Researcher: The target is a MoaD/ThiS family protein from Candidatus Nitrosocosmicus sp. SS: MQIVVKMTSSIQIKMLYFAQVRDITQIPNEVLEIKQNSSTKDLLTLLYNKYPKLKDEKNLSISINCLISNSDIVLRNLDEVALLPPISGG

The starting design is a 77-residue minibinder: SIEDEIEQLRYMRDIYRRSHPNFADLQAELAQARASGAPAARIAELESMVAGVPVEESRAQLGGIIRRIAELEARLQ

Predicted structure:
């Protein structure tokens, strides 16, 4: 009979990088595979480990699916997450 | 490239604009008034309206992004 693959323990997150964040990552975007039920905070921890210089960026904003997110939320498969550094002239 | 930088800034602008639509509209109107040489009284009125928008962390970012796009677009002309 058929074999049923029942569950994935991971989700895929589409990361978008801009401005000085892009200078740190040296890529404009990537797909990251993370554990199911990971939150925004968990994703940031993973990114800080992957790109340690991101810790030096003060006041990064995060958008999820093109909306600014101010809270720690559980991410879903195929969520689009952008790291938005400040574009301040002063 | 300048075009690539403009495209990045437009994407970021659109994200911030969804959170601050009234501010984005006022800032764009102010930028247009300055570019077209509007009367000083009109510019002062718009500046006052922009300053009256409640301060949020992303408001300053949106204003900076709009200004930077205008600067880069002028360089392409």
């Amino acid at each position: 009979m058929q074999i049923v693959v029942k569950m994935t323990s991971s989700i895929q997150i589409k990361m978008l990088y801009f401005a000085q964040v892009r200078d740190i990552t040296q890529i404009p975007n990537e797909v990251l595979e993370i554990k199911q039920n990971s939150s925004t905070k968990d994703l940031l921890t993973l990114l800080y480990n992957k790109y340690p210089k991101l810790k030096d960026e003060k006041n990064l904003s995060i958008s999820i699916n093109c909306l600014i997110s101010n809270s720690d939320i559980v991410l879903r498969n195929l969520d689009e997450v952008a790291l938005l550094p400040p574009i301040s002239g002063g | 490239s300048i075009e690539d930088e403009i495209e990045q800034l437009r994407y970021m602008r659109d994200i911030y604009r969804r959170s601050h639509p009234n501010f984005a509209d006022l800032q764009a109107e102010l930028a247009q008034a300055r570019a077209s040489g509007a009367p000083a009284a009109r510019i002062a009125e718009l500046e006052s309206m922009v300053a009256g928008v409640p301060v949020e962390e992303s408001r300053a970012q949106l204003g900076g992004i709009i200004r930077r796009i205008a600067e880069l677009e002028a360089r392409l002309q």

What does the site look like?

Modeller: It is mostly loops, including target F18 and A19, the stretch from N65 to S71, and P85 to G89. Strands contribute residues such as S63 and L84, and a helix supplies R22. All structures and binding effects here are a model's predictions, presumably sensible guesses but not measurements.

Researcher: What does I15F do in the binder's first helix?

Modeller: The starting design, our reference, has no reliable placement on the target, so I15 has no assignable partners. Predicted affinity is lower with phenylalanine. The placement stays uncertain, leaving the cost of the larger ring unexplained.

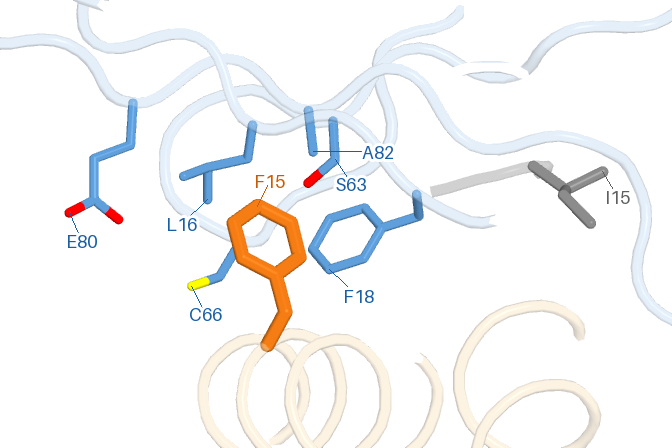
I15F near target F18, S63 and C66, with the old binder laid onto the new pose, the old side chain gray, the new one orange and target residues blue. These views use one predicted model apiece and draw its polar contacts as dashes; the text counts only contacts that most of the models share.

Researcher: And Q8V, in the same helix?

Modeller: Q8's contacts are likewise unknown. Swapping its polar amide for a small branched hydrocarbon lowers predicted affinity, and no dependable binding mode emerges.

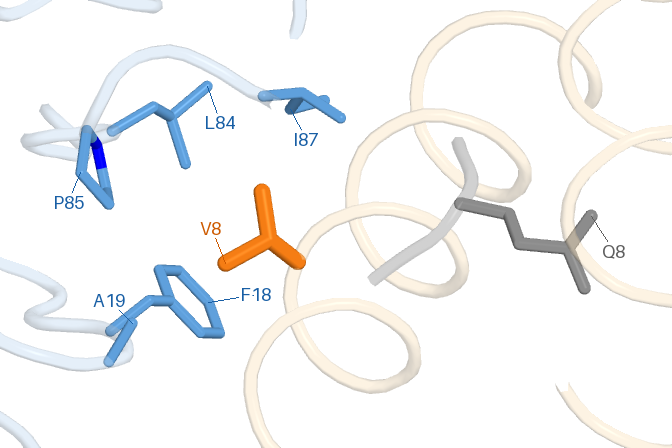
Q8V near target F18, A19 and I87, with the old binder laid onto the new pose.

Researcher: What about Q61L, in the third helix?

Modeller: Q61 has no established partner in the reference. Leucine gives lower predicted affinity, with the docking still unresolved. It cannot form glutamine's side-chain hydrogen bonds, which might matter.

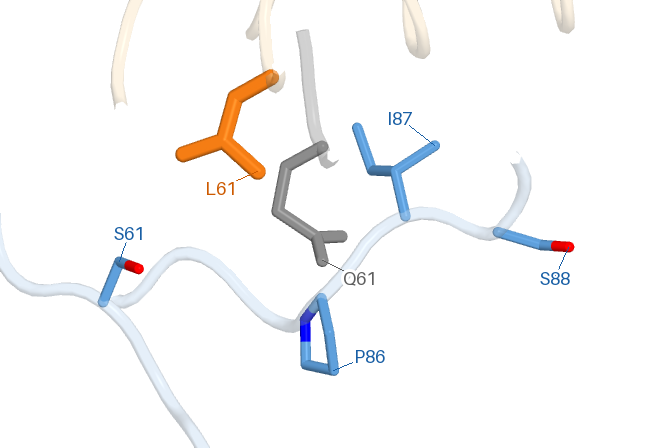
Q61L with target S61, P86, I87 and S88.

Researcher: How does M12K fare in the first helix?

Modeller: What M12 touches is unclear at this stage. Predicted affinity drops, and the binder remains poorly located. Perhaps this position favors a nonpolar side chain over a charged one.

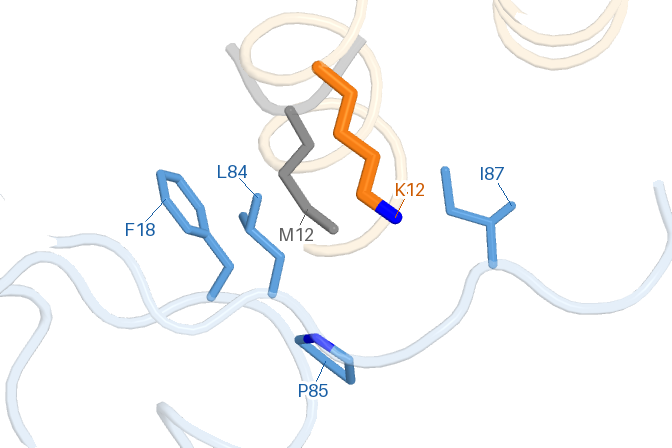
M12K with target F18, L84, P85 and I87.

Researcher: What if position 61 takes an aromatic ring, Q61W?

Modeller: Against glutamine, whose contacts remain undefined, tryptophan has lower predicted affinity. There is no trustworthy interface to inspect, but as with leucine, extra hydrophobic surface seems a poor substitute for the amide.

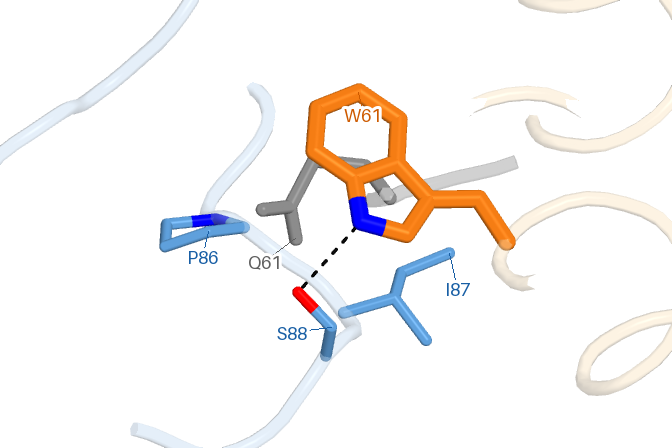
Q61W with target P86, I87 and S88.

Researcher: And Q8I?

Modeller: This again replaces a glutamine without known partners, and predicted affinity falls. The complex stays uncertain. Valine and isoleucine both branch close to the backbone, which helices tend to dislike, and both lack the amide, so either feature could be responsible.

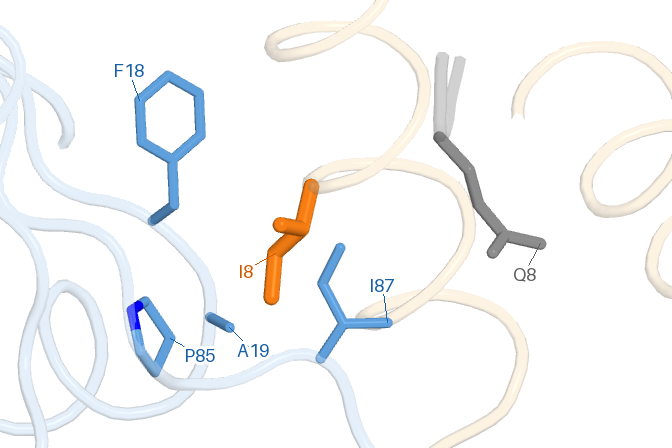
Q8I near target F18, A19, P85 and I87, with the old binder laid onto the new pose.

Researcher: What happens next door with L9S?

Modeller: L9 cannot be matched to any target residue in the reference. The serine design is lower in predicted affinity and equally lacks a clear placement. A small polar residue may sacrifice packing or helix stability.

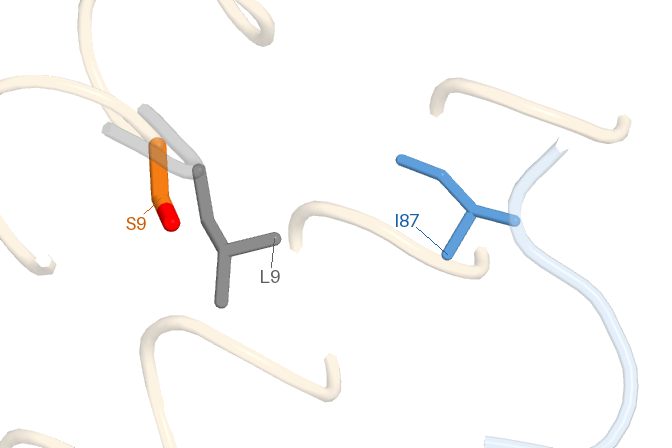
L9S with target I87.

Researcher: How about G64N, in the third helix?

Modeller: G64 has no side chain, and its position against the target is unsettled. Predicted affinity is higher with asparagine, so this design becomes the reference. The binder now has a defined pose, in which N64 hydrogen-bonds to the backbone of target I87 and rests against I87, S88 and G89. Loops often leave backbone groups available for pairing, and the amide plausibly anchors the binder there. Replacing flexible glycine may also steady the helix.

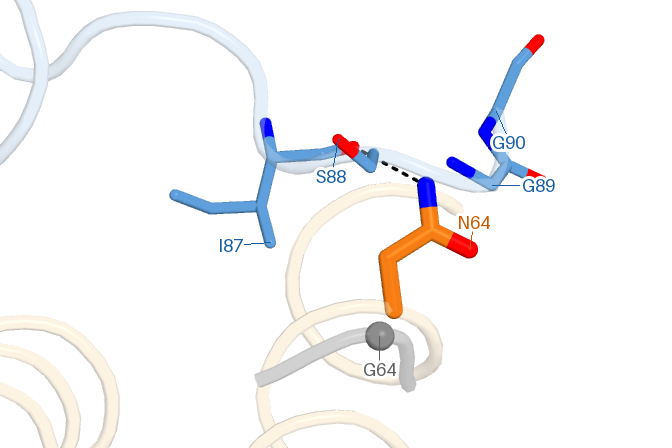
G64N with target I87, S88, G89 and G90.

Researcher: With G64N carried forward, what does Q61V do?

Modeller: In this reference, Q61 lies against target P86 and hydrogen-bonds to the I87 backbone. Valine lowers predicted affinity, and the pose becomes unreliable. Leucine, tryptophan and valine all remove the amide, which suggests that its hydrogen bonding is what suits this position.

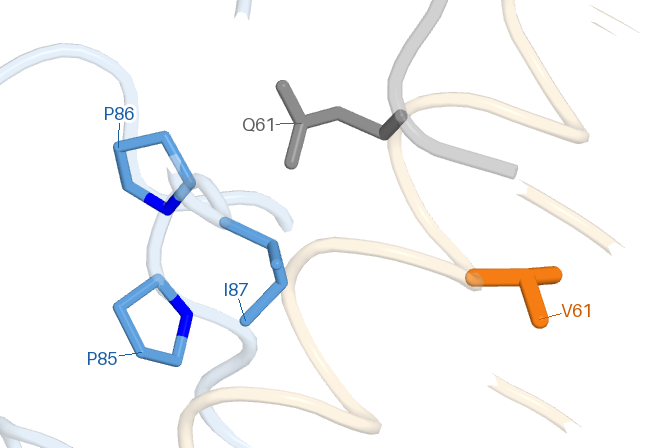
Q61V near target P85, P86 and I87, with the variant laid onto the earlier design's pose.

Researcher: And Y16K, in the first helix?

Modeller: Y16 sits against target I68 and L84. Predicted affinity is far lower with lysine, and no clear binding mode survives. The broad ring probably covers those hydrophobic side chains in a way that a flexible, charged chain cannot.

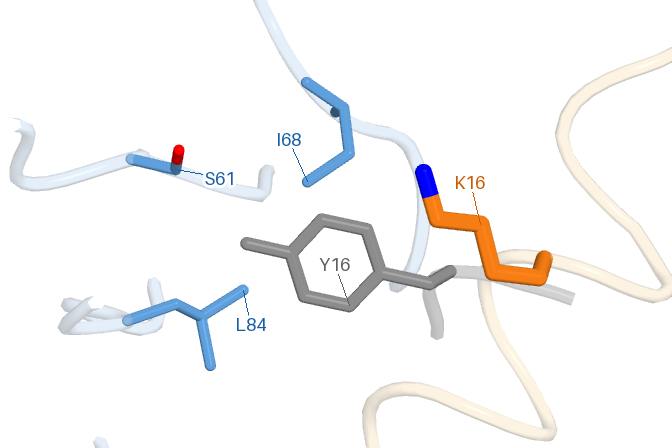
Y16K with target S61, I68 and L84.

Researcher: What comes of M12Y?

Modeller: M12 nestles among target F18, L84 and I87. The mutation brings predicted affinity down and leaves the new contacts uncertain. Methionine is nonpolar and pliable, so it may fit a patch for which tyrosine is too rigid and bulky, and lysine too polar.

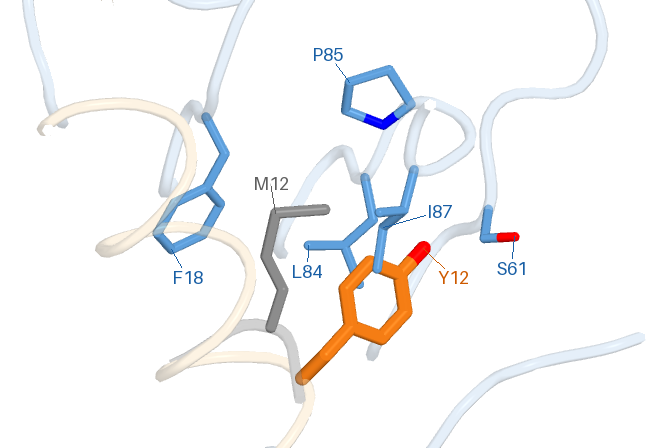
M12Y with target F18, S61, L84, P85 and I87.

Researcher: What about I15V?

Modeller: I15 touches target S63, C66, I68 and L84. Valine is just one carbon smaller, yet predicted affinity is lower and the placement becomes doubtful. Together with I15F in the starting design, this hints at a size preference, with valine too short and phenylalanine too large.

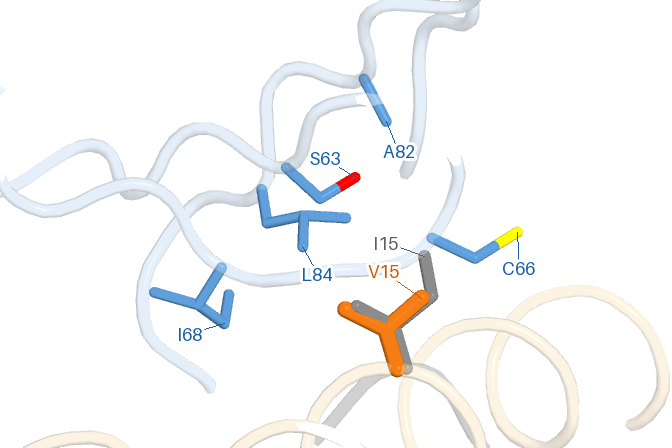
I15V with target S63, C66, I68, A82 and L84.

Researcher: How does R68Q affect things in the third helix?

Modeller: Binder R68 leans on target I87. With glutamine, predicted affinity decreases and the docking is no longer clear. Arginine's long hydrocarbon stem may supply packing that glutamine cannot, though the lost charge could also matter.

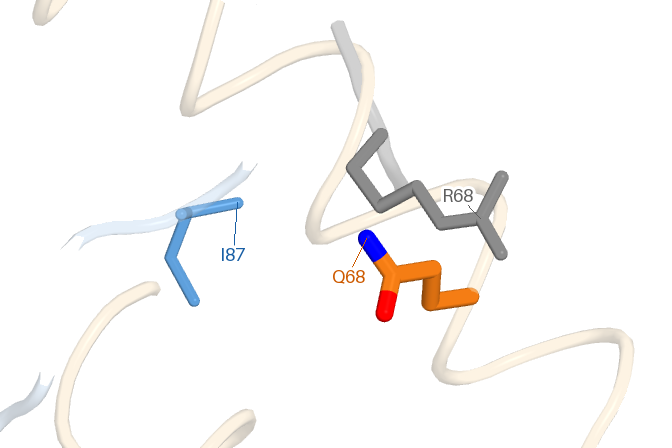
R68Q near target I87, with the variant laid onto the earlier design's pose.

Researcher: And E57G, earlier in that helix?

Modeller: E57 makes no consistent contact with the target. Predicted affinity is essentially unchanged, and the mutation is not kept. Glycine finds no regular partner either, so the position probably contributes little to the interface.

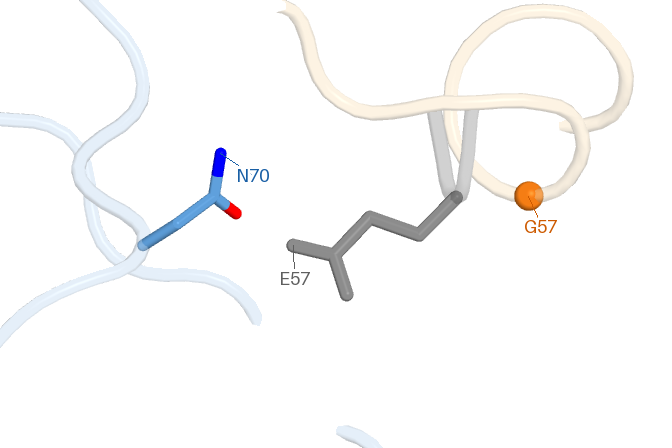
E57G with target N70.

Researcher: What does R18A do in the first helix?

Modeller: Binder R18 lies along target C66 and L67. Alanine yields lower predicted affinity, without a dependable pose. A lone methyl group presumably cannot reach that loop as arginine does.

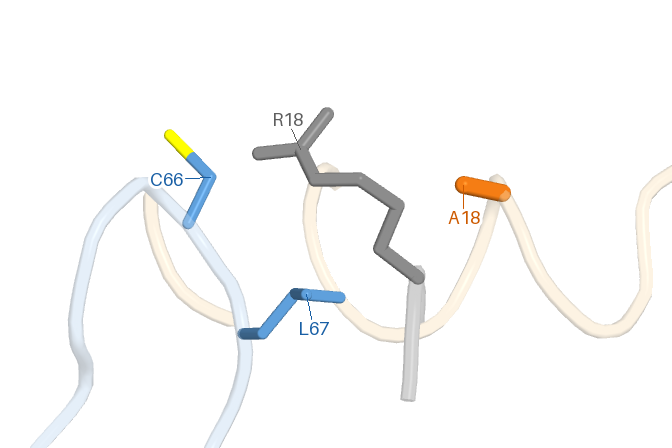
R18A with target C66 and L67.

Researcher: And Y11E, in the same helix?

Modeller: Y11 contacts target L16 and F18. Predicted affinity is far higher with glutamate, making this the new reference. E11 keeps the F18 contact but not L16, and other contacts shift. Binder Q8 leaves target F18, while binder I15 gains F18 and loses I68. Binder S19 forms a backbone-to-backbone hydrogen bond with target C66, and binder N22 bonds to the backbone of target N65.

Removing the bulky ring may let the helix settle closer to that loop. Glutamate could also suit the positive charge of nearby target R22, but no salt bridge is predicted, and E11's own contact does not explain so large a gain.

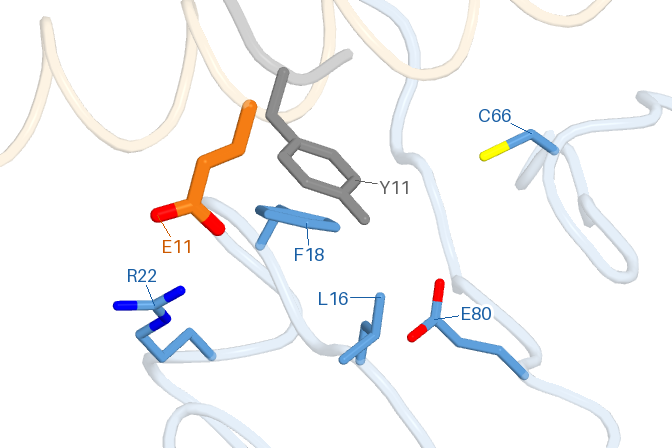
Y11E with target L16, F18, R22, C66 and E80.

Researcher: Which design is best overall?

Modeller: Y11E/G64N, with a confidently modelled interface and far higher predicted affinity than the start. Its sequence is: SIEDEIEQLREMRDIYRRSHPNFADLQAELAQARASGAPAARIAELESMVAGVPVEESRAQLGNIIRRIAELEARLQ

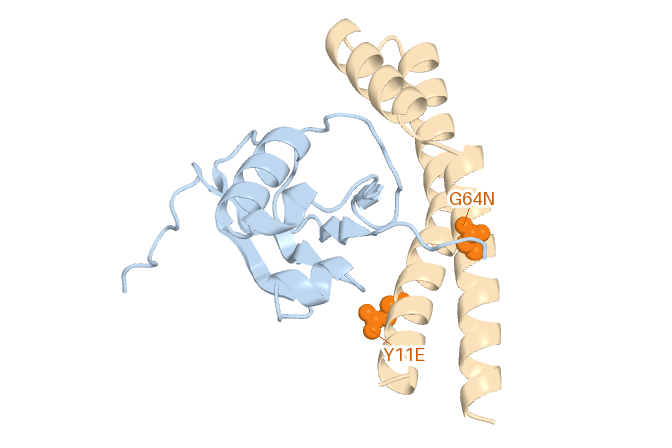
The whole final complex, with the target pale blue, the binder pale orange and the side chains changed by Y11E/G64N as orange spheres.

Researcher: So what does this target want from a binder?

Modeller: The predictions favor well-fitted nonpolar packing, bordered by hydrogen bonds to loop backbone. On the binder's first helix, that means pliable methionine at 12, medium-sized isoleucine at 15 and an aromatic ring at 16, together covering target F18, I68, L84 and I87. Leucine at 9 and the long arginine at 68 add packing against target I87, while arginine at 18 reaches target C66. At 11, glutamate is strongly favored over tyrosine, at least alongside N64.

Around that core, amides are favored. Binder Q61 and N64 both bond to the backbone of target I87, and Q8 to that of target A19. Binder S19 and N22 engage the backbone around target C66, and residues between 48 and 54 meet the target between L67 and I73, though no mutation tests their importance.

The predictions argue against trading the amides at 8 and 61 for hydrophobic side chains, putting lysine at 12 or 16, enlarging 12, resizing 15, or shortening 9, 18 and 68. Evidence from the starting design is the least secure, because its placement is uncertain.